# Reshaping a minibinder against a Pedobacter RNA polymerase alpha C-terminal domain protein

The target, an RNA polymerase alpha subunit C-terminal domain-containing protein from Pedobacter: MKKDFPEELMHLPLETLKLSPKLKAVAEMHGFFSLADIARLDTQELEKRMGFSLHLIYEYVNFMEENGLGKYVDPA

The starting design, a 94-residue minibinder: SLKNFSEEDKKIIELMEQVAKIESGKGPKNGAFLKKAYEKAEPIWDEIIELAEKFENVSPEVKEVVDALKSALDGDGPASGMDVFLEEFKELVN

Co-folded model of the target and the binder:
Amino acid sequence: MKKDFPEELMHLPLETLKLSPKLKAVAEMHGFFSLADIARLDTQELEKRMGFSLHLIYEYVNFMEENGLGKYVDPA
Amino acid sequence: SLKNFSEEDKKIIELMEQVAKIESGKGPKNGAFLKKAYEKAEPIWDEIIELAEKFENVSPEVKEVVDALKSALDGDGPASGMDVFLEEFKELVN
Repeated sequence: MKKDFPEELMHLPLETLKLSPKLKAVAEMHGFFSLADIARLDTQELEKRMGFSLHLIYEYVNFMEENGLGKYVDPA
Repeated sequence: SLKNFSEEDKKIIELMEQVAKIESGKGPKNGAFLKKAYEKAEPIWDEIIELAEKFENVSPEVKEVVDALKSALDGDGPASGMDVFLEEFKELVN
């Protein structure tokens, strides 16, 4: 079972975030509303199952790190 | 088995080996680790692509592996990814 993410930023609509139009479009294509939806998958699943290119994965990873959310990316 | 590679091929292969080591690393997989791995690998990826475009005599099999790397970086398709690049690189040098 996944933990709830307490940070409000994790639940905001992706469209409101400073992310590239391509990342938003690929996320919308897969029904991802927020960062919380993306963070439920590890980066390998994002690449292989959801078709995220490596550049999009690293945009997502950088955004999470810059906002103090890196702990939710591929957690131990 | 290994093939006899030209000096141009060998330069590209050497850079590919560096990328493979970074992308195959057994460190913890979290945001900080992944960001650092990307920052280390990106200039090497860029150099591979630049040399593959600049060199006139890159062999077809090396070009195929460069194309796999490009697809992992920018591809949206289901048959792309870093693991495809790594497997093709392994086949190239074995």

The site is largely helical, with target L54, Y58 and V61 offering nonpolar surface between charged residues such as K48 and E65. Binder helix 2 lies along it through L34, Y38 and W45. In helix 3, A72 and L73 make backbone hydrogen bonds with target L54 and H55, and in helix 4, D83 forms a salt bridge with target K48.

All structures and effects here come from computational prediction of the interface, not from measurement. Each mutant is built on and compared with the reference, the best design up to that point.

## Mutant 1

Changing binder L to Q at position 73, D to S at 74 and D to N at 83 is predicted to diminish binding. The mutant cannot be placed reliably on the target. Making position 73 polar beside target L54, or neutralizing the salt-bridge partner of target K48, could be responsible.

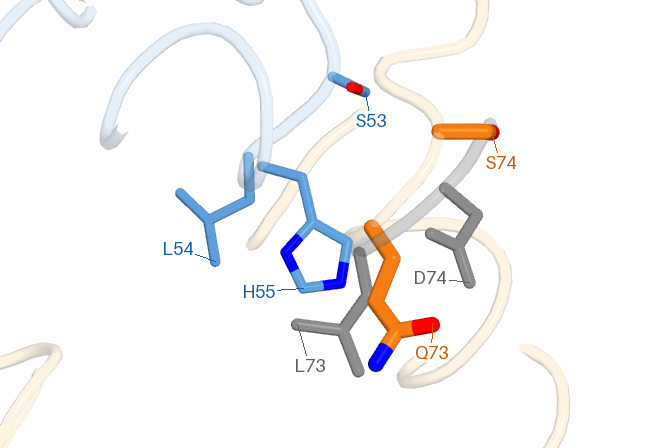
The substitutions at 73 and 74, overlaid on the earlier pose near target S53, L54 and H55, with old side chains gray, new ones orange and target residues blue. These views use one predicted model apiece and draw its polar contacts as dashes; some don't hold up in repeat predictions, and the text doesn't count them.

## Mutant 2

With E to I at position 23, L to I at 73 and D to E at 74, predicted binding is essentially unchanged. I73 preserves the backbone link to target H55, and E74 hydrogen-bonds to that histidine, but I23 finds no steady partner. The starting design remains the reference.

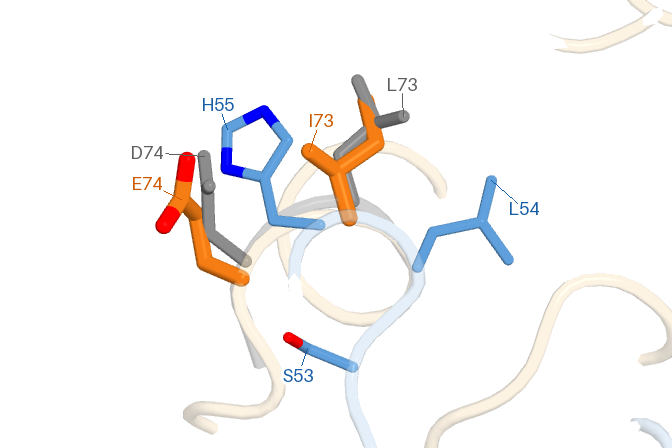
L to I at 73 and D to E at 74, with target S53, L54 and H55.

## Mutant 3

Together, L to F at position 34, Y to Q at 38 and L to I at 73 are predicted to destabilize the complex. No dependable binding mode emerges. Since mutant 2 tolerates I73, suspicion falls on helix 2, where L34 rests against target V61 and Y38 against target Y58 in the reference.

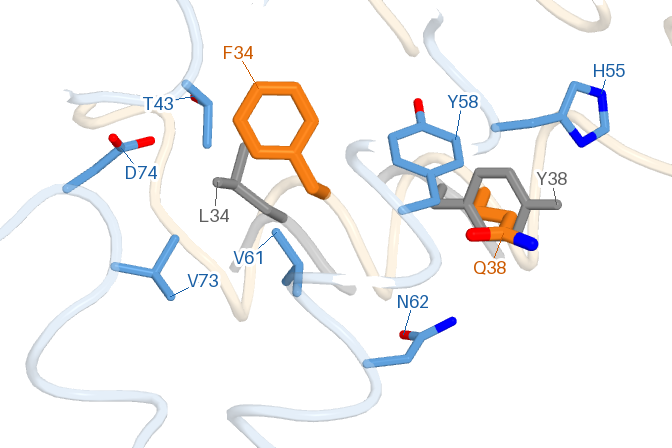
L to F at 34 and Y to Q at 38, with target residues including Y58 and V61.

## Mutant 4

Substituting A to S at position 32, L to Y at 34 and D to S at 74 is predicted to diminish binding. The placement is again uncertain. Tyrosine may be too bulky beside target V61, although the change at 32, whose backbone bonds to target E65 in the reference, or at 74 could also matter.

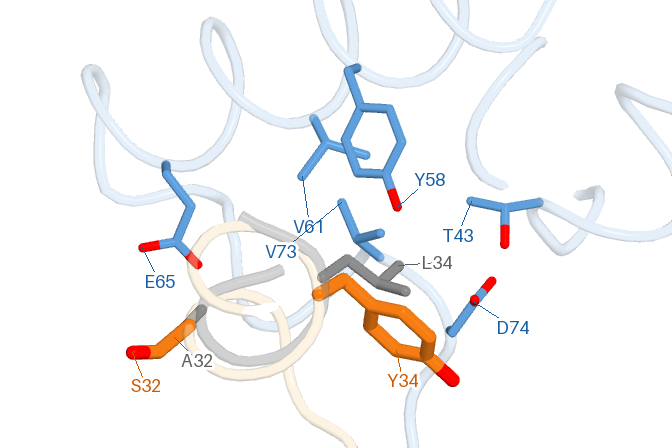
L to Y at 34 and A to S at 32, overlaid on the earlier pose near target V61 and E65.

## Mutant 5

The combination of G to N at position 31, L to M at 34 and M to E at 82 is predicted to destabilize the complex. There is no trustworthy pose to inspect. M82 donates a backbone hydrogen bond to target E47 in the reference, so a glutamate there might meet charge repulsion.

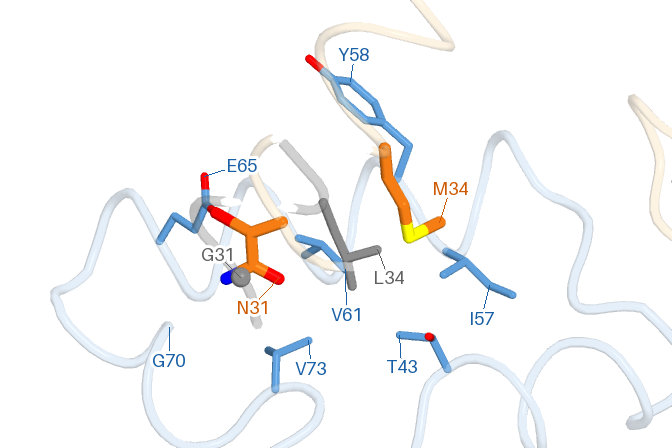
G to N at 31 and L to M at 34, with target residues including V61 and G70.

## Mutant 6

E to W at position 23, in helix 1, is predicted to boost binding greatly. The glutamate only grazes target Y58, whereas the indole settles against target L54, plausibly burying nonpolar surface. Nearby contacts rearrange: binder G31 and A32 release target G70 and E65, while binder N30 and G31 engage target D74. This becomes the reference.

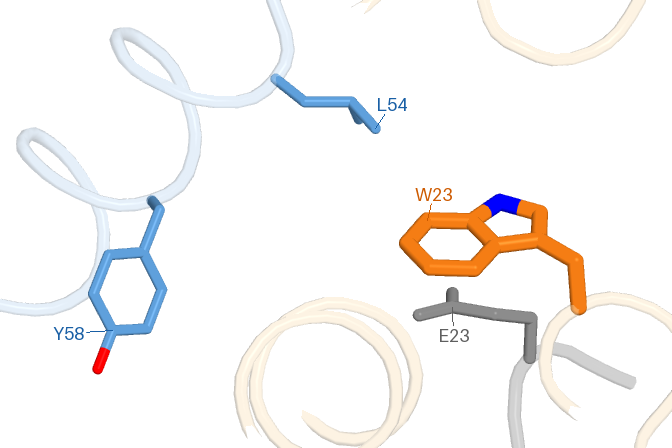
E to W at 23, with target L54 and Y58.

## Mutant 7

Y to M at position 38, K to S at 54 and P to Q at 78 are jointly predicted to stabilize the complex. M38 still covers target L54, H55 and Y58 but lacks the tyrosine's hydrogen bond to H55, which gains bonds from binder L73 and D74. Binder positions 54 and 78 make little or no contact, and credit cannot be apportioned. All three substitutions carry forward.

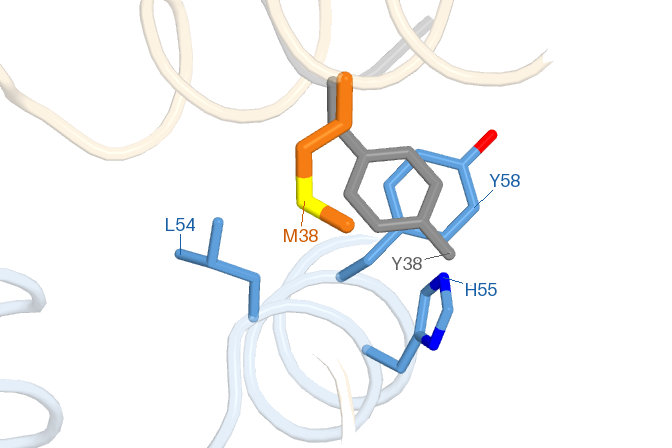
Y to M at 38, with target L54, H55 and Y58.

## Mutant 8

Reverting M to Y at position 38 leaves predicted binding about the same. Target H55 regains the tyrosine's hydrogen bond and loses those just acquired from binder L73 and D74, apparently an even trade. Methionine alone therefore seems not to explain the preceding gain, though the reference keeps it.

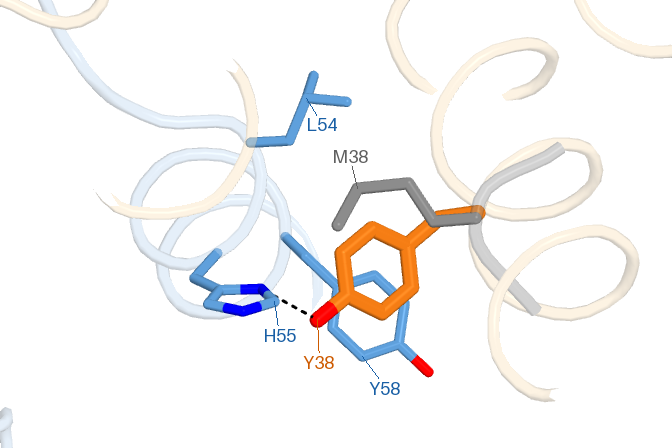
M to Y at 38, with target L54, H55 and Y58.

## Mutant 9

D to E at position 83 has no appreciable effect on the modelled stability of the complex. Either carboxylate pairs with target K48, whose flexible side chain presumably accommodates the extra length. D83 stays.

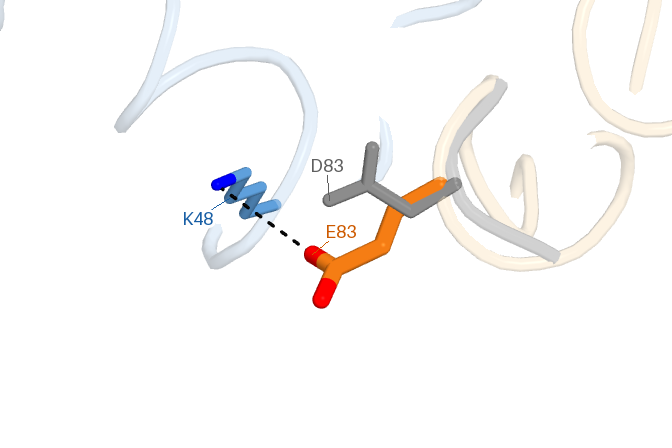
D to E at 83, with target K48.

## Mutant 10

Predicted binding holds steady with W to M at position 23. Methionine only brushes target L54, but binder L34 now contacts target L54 and I57, perhaps compensating. An aromatic ring appears dispensable, although the reference retains W23.

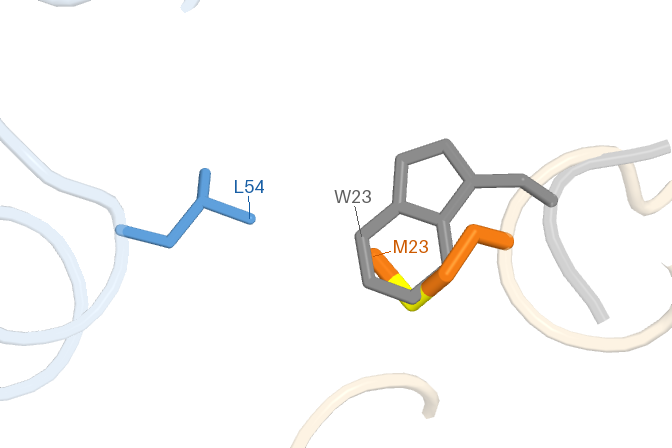
W to M at 23, with target L54.

## Mutant 11

W to Q at position 23, L to I at 34 and M to Y at 38 are predicted to diminish binding sharply. Q23 hardly reaches target L54, and I34 lies against target T43 and D74. Y38 is harmless alone, which points to the polar glutamine, the branched isoleucine or the combination.

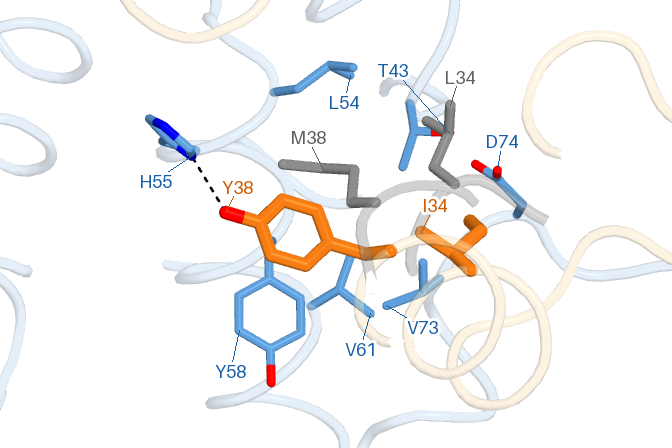
M to Y at 38 and L to I at 34, with target residues including T43, L54, H55 and Y58.

## Mutant 12

A to N at position 72 is predicted to destabilize the complex severely. The backbone hydrogen bond to target L54 survives, so the contacts do not explain the loss. There may simply be little room for more than a methyl group.

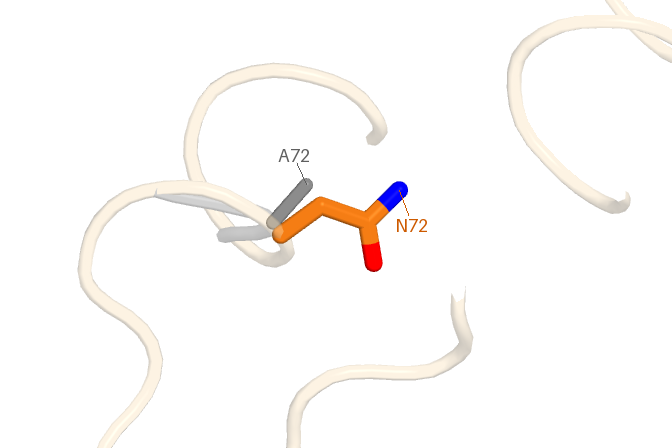
A to N at 72, with no target residue near enough to draw.

## Mutant 13

L to F at position 73 is predicted to boost binding. Phenylalanine preserves the backbone bonds to target S53 and H55 and extends side-chain contact from target L54 to H55, which binder W45 now also meets. The broader ring probably covers this patch more fully. This mutant takes over as the reference.

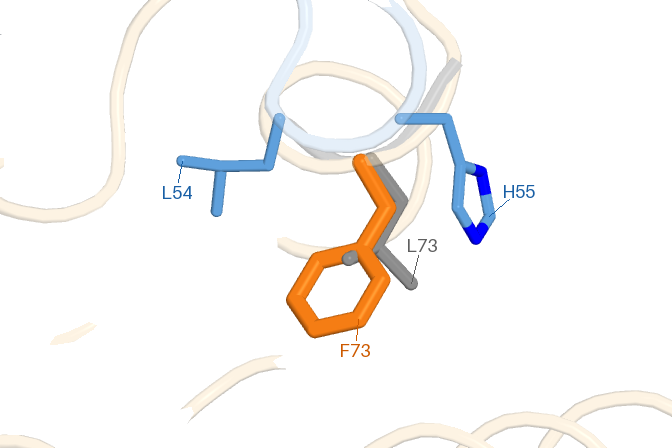
L to F at 73, with target L54 and H55.

## Mutant 14

With D to P at binder position 74, the complex is predicted to be strongly destabilized. The aspartate hydrogen-bonds to target H55 and makes a backbone-mediated bond with target K22, whereas the mutant has no credible pose. Proline lacks both a carboxylate and an amide hydrogen, and may distort helix 3.

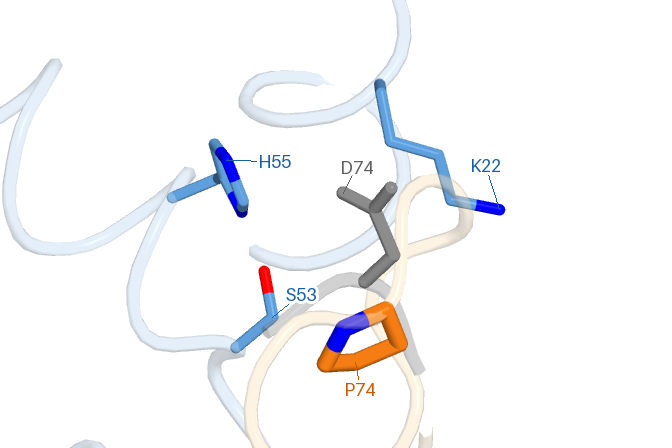
D to P at 74, with target K22, S53 and H55.

## Mutant 15

G to A at position 31 makes little difference to predicted binding. The backbone bond to target D74 persists, and the new methyl group touches target V61 and D74 without evident benefit. Glycine remains in the reference.

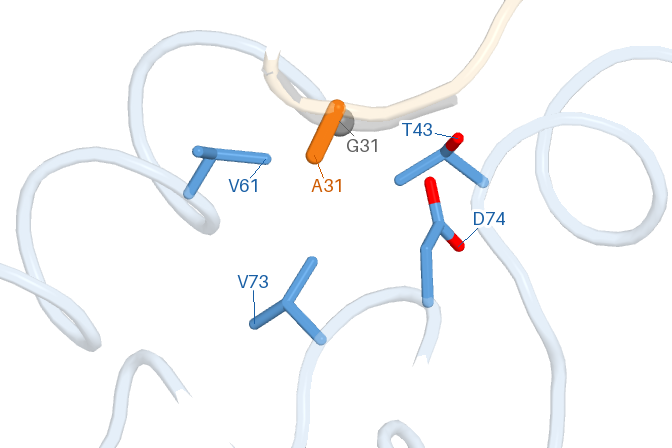
G to A at 31, with target T43, V61, V73 and D74.

## Mutant 16

A to Y at position 72 is predicted to diminish binding drastically. Tyrosine adds a hydrogen bond to target E47 and contacts with E47 and L54, but binder W45, F73 and D74 lose links to target H55, S53 and K22, respectively. As with asparagine, extra bulk seems unwelcome, whatever new contacts it brings.

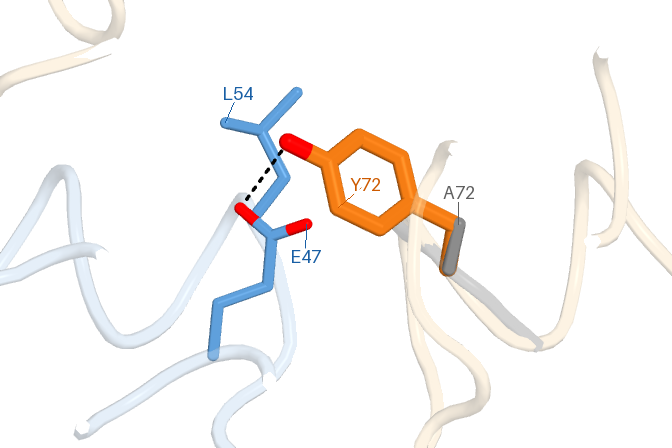
A to Y at 72, with target E47 and L54.

## Mutant 17

A to R at loop position 79 is predicted to destabilize the complex. Alanine nestles against target G51 and S53 and bonds to the G51 backbone, whereas arginine merely skims target E47 and G51. Binder D76 also loses its salt bridge with target K22, suggesting that the long side chain displaces the loop.

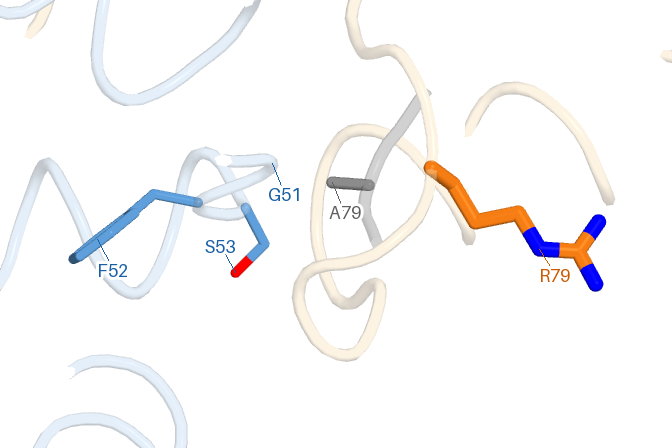
A to R at 79, with target G51, F52 and S53.

## The final design

The best design is mutant 13: SLKNFSEEDKKIIELMEQVAKIWSGKGPKNGAFLKKAMEKAEPIWDEIIELAESFENVSPEVKEVVDALKSAFDGDGQASGMDVFLEEFKELVN

It carries E to W at position 23, Y to M at 38, K to S at 54, L to F at 73 and P to Q at 78. Its interface is modelled with confidence, and it is predicted to bind far better than the starting design.

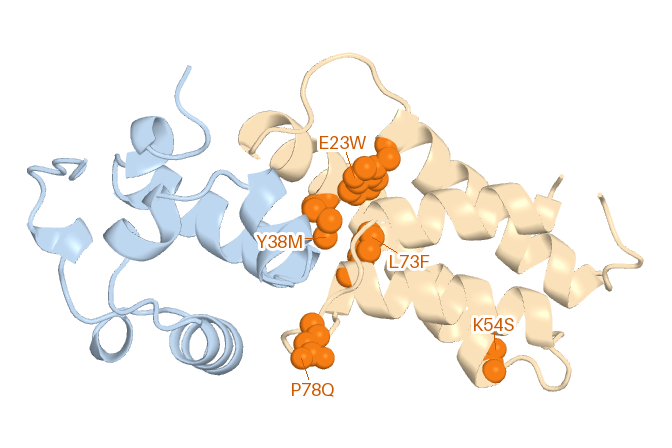
The final complex, with the target pale blue, the binder pale orange and side chains differing from the start as orange spheres.

## What this target wants

The predictions favor nonpolar cover over target L54, H55 and Y58. On the binder, that means tryptophan or methionine at 23, methionine or tyrosine at 38, and phenylalanine at 73, supported by W45.

They also favor close backbone contact with the target stretch from G51 to H55, with alanine at binder positions 72 and 79. Around this core, acidic binder residues meet complementary partners: D74 with target H55, D76 with target K22, and aspartate or glutamate at 83 with target K48.

The clearest things to avoid are larger side chains at binder 72, arginine at 79 and proline at 74. Keeping binder L34 is prudent, since every mutant replacing it is predicted to bind less well, though none changes it alone.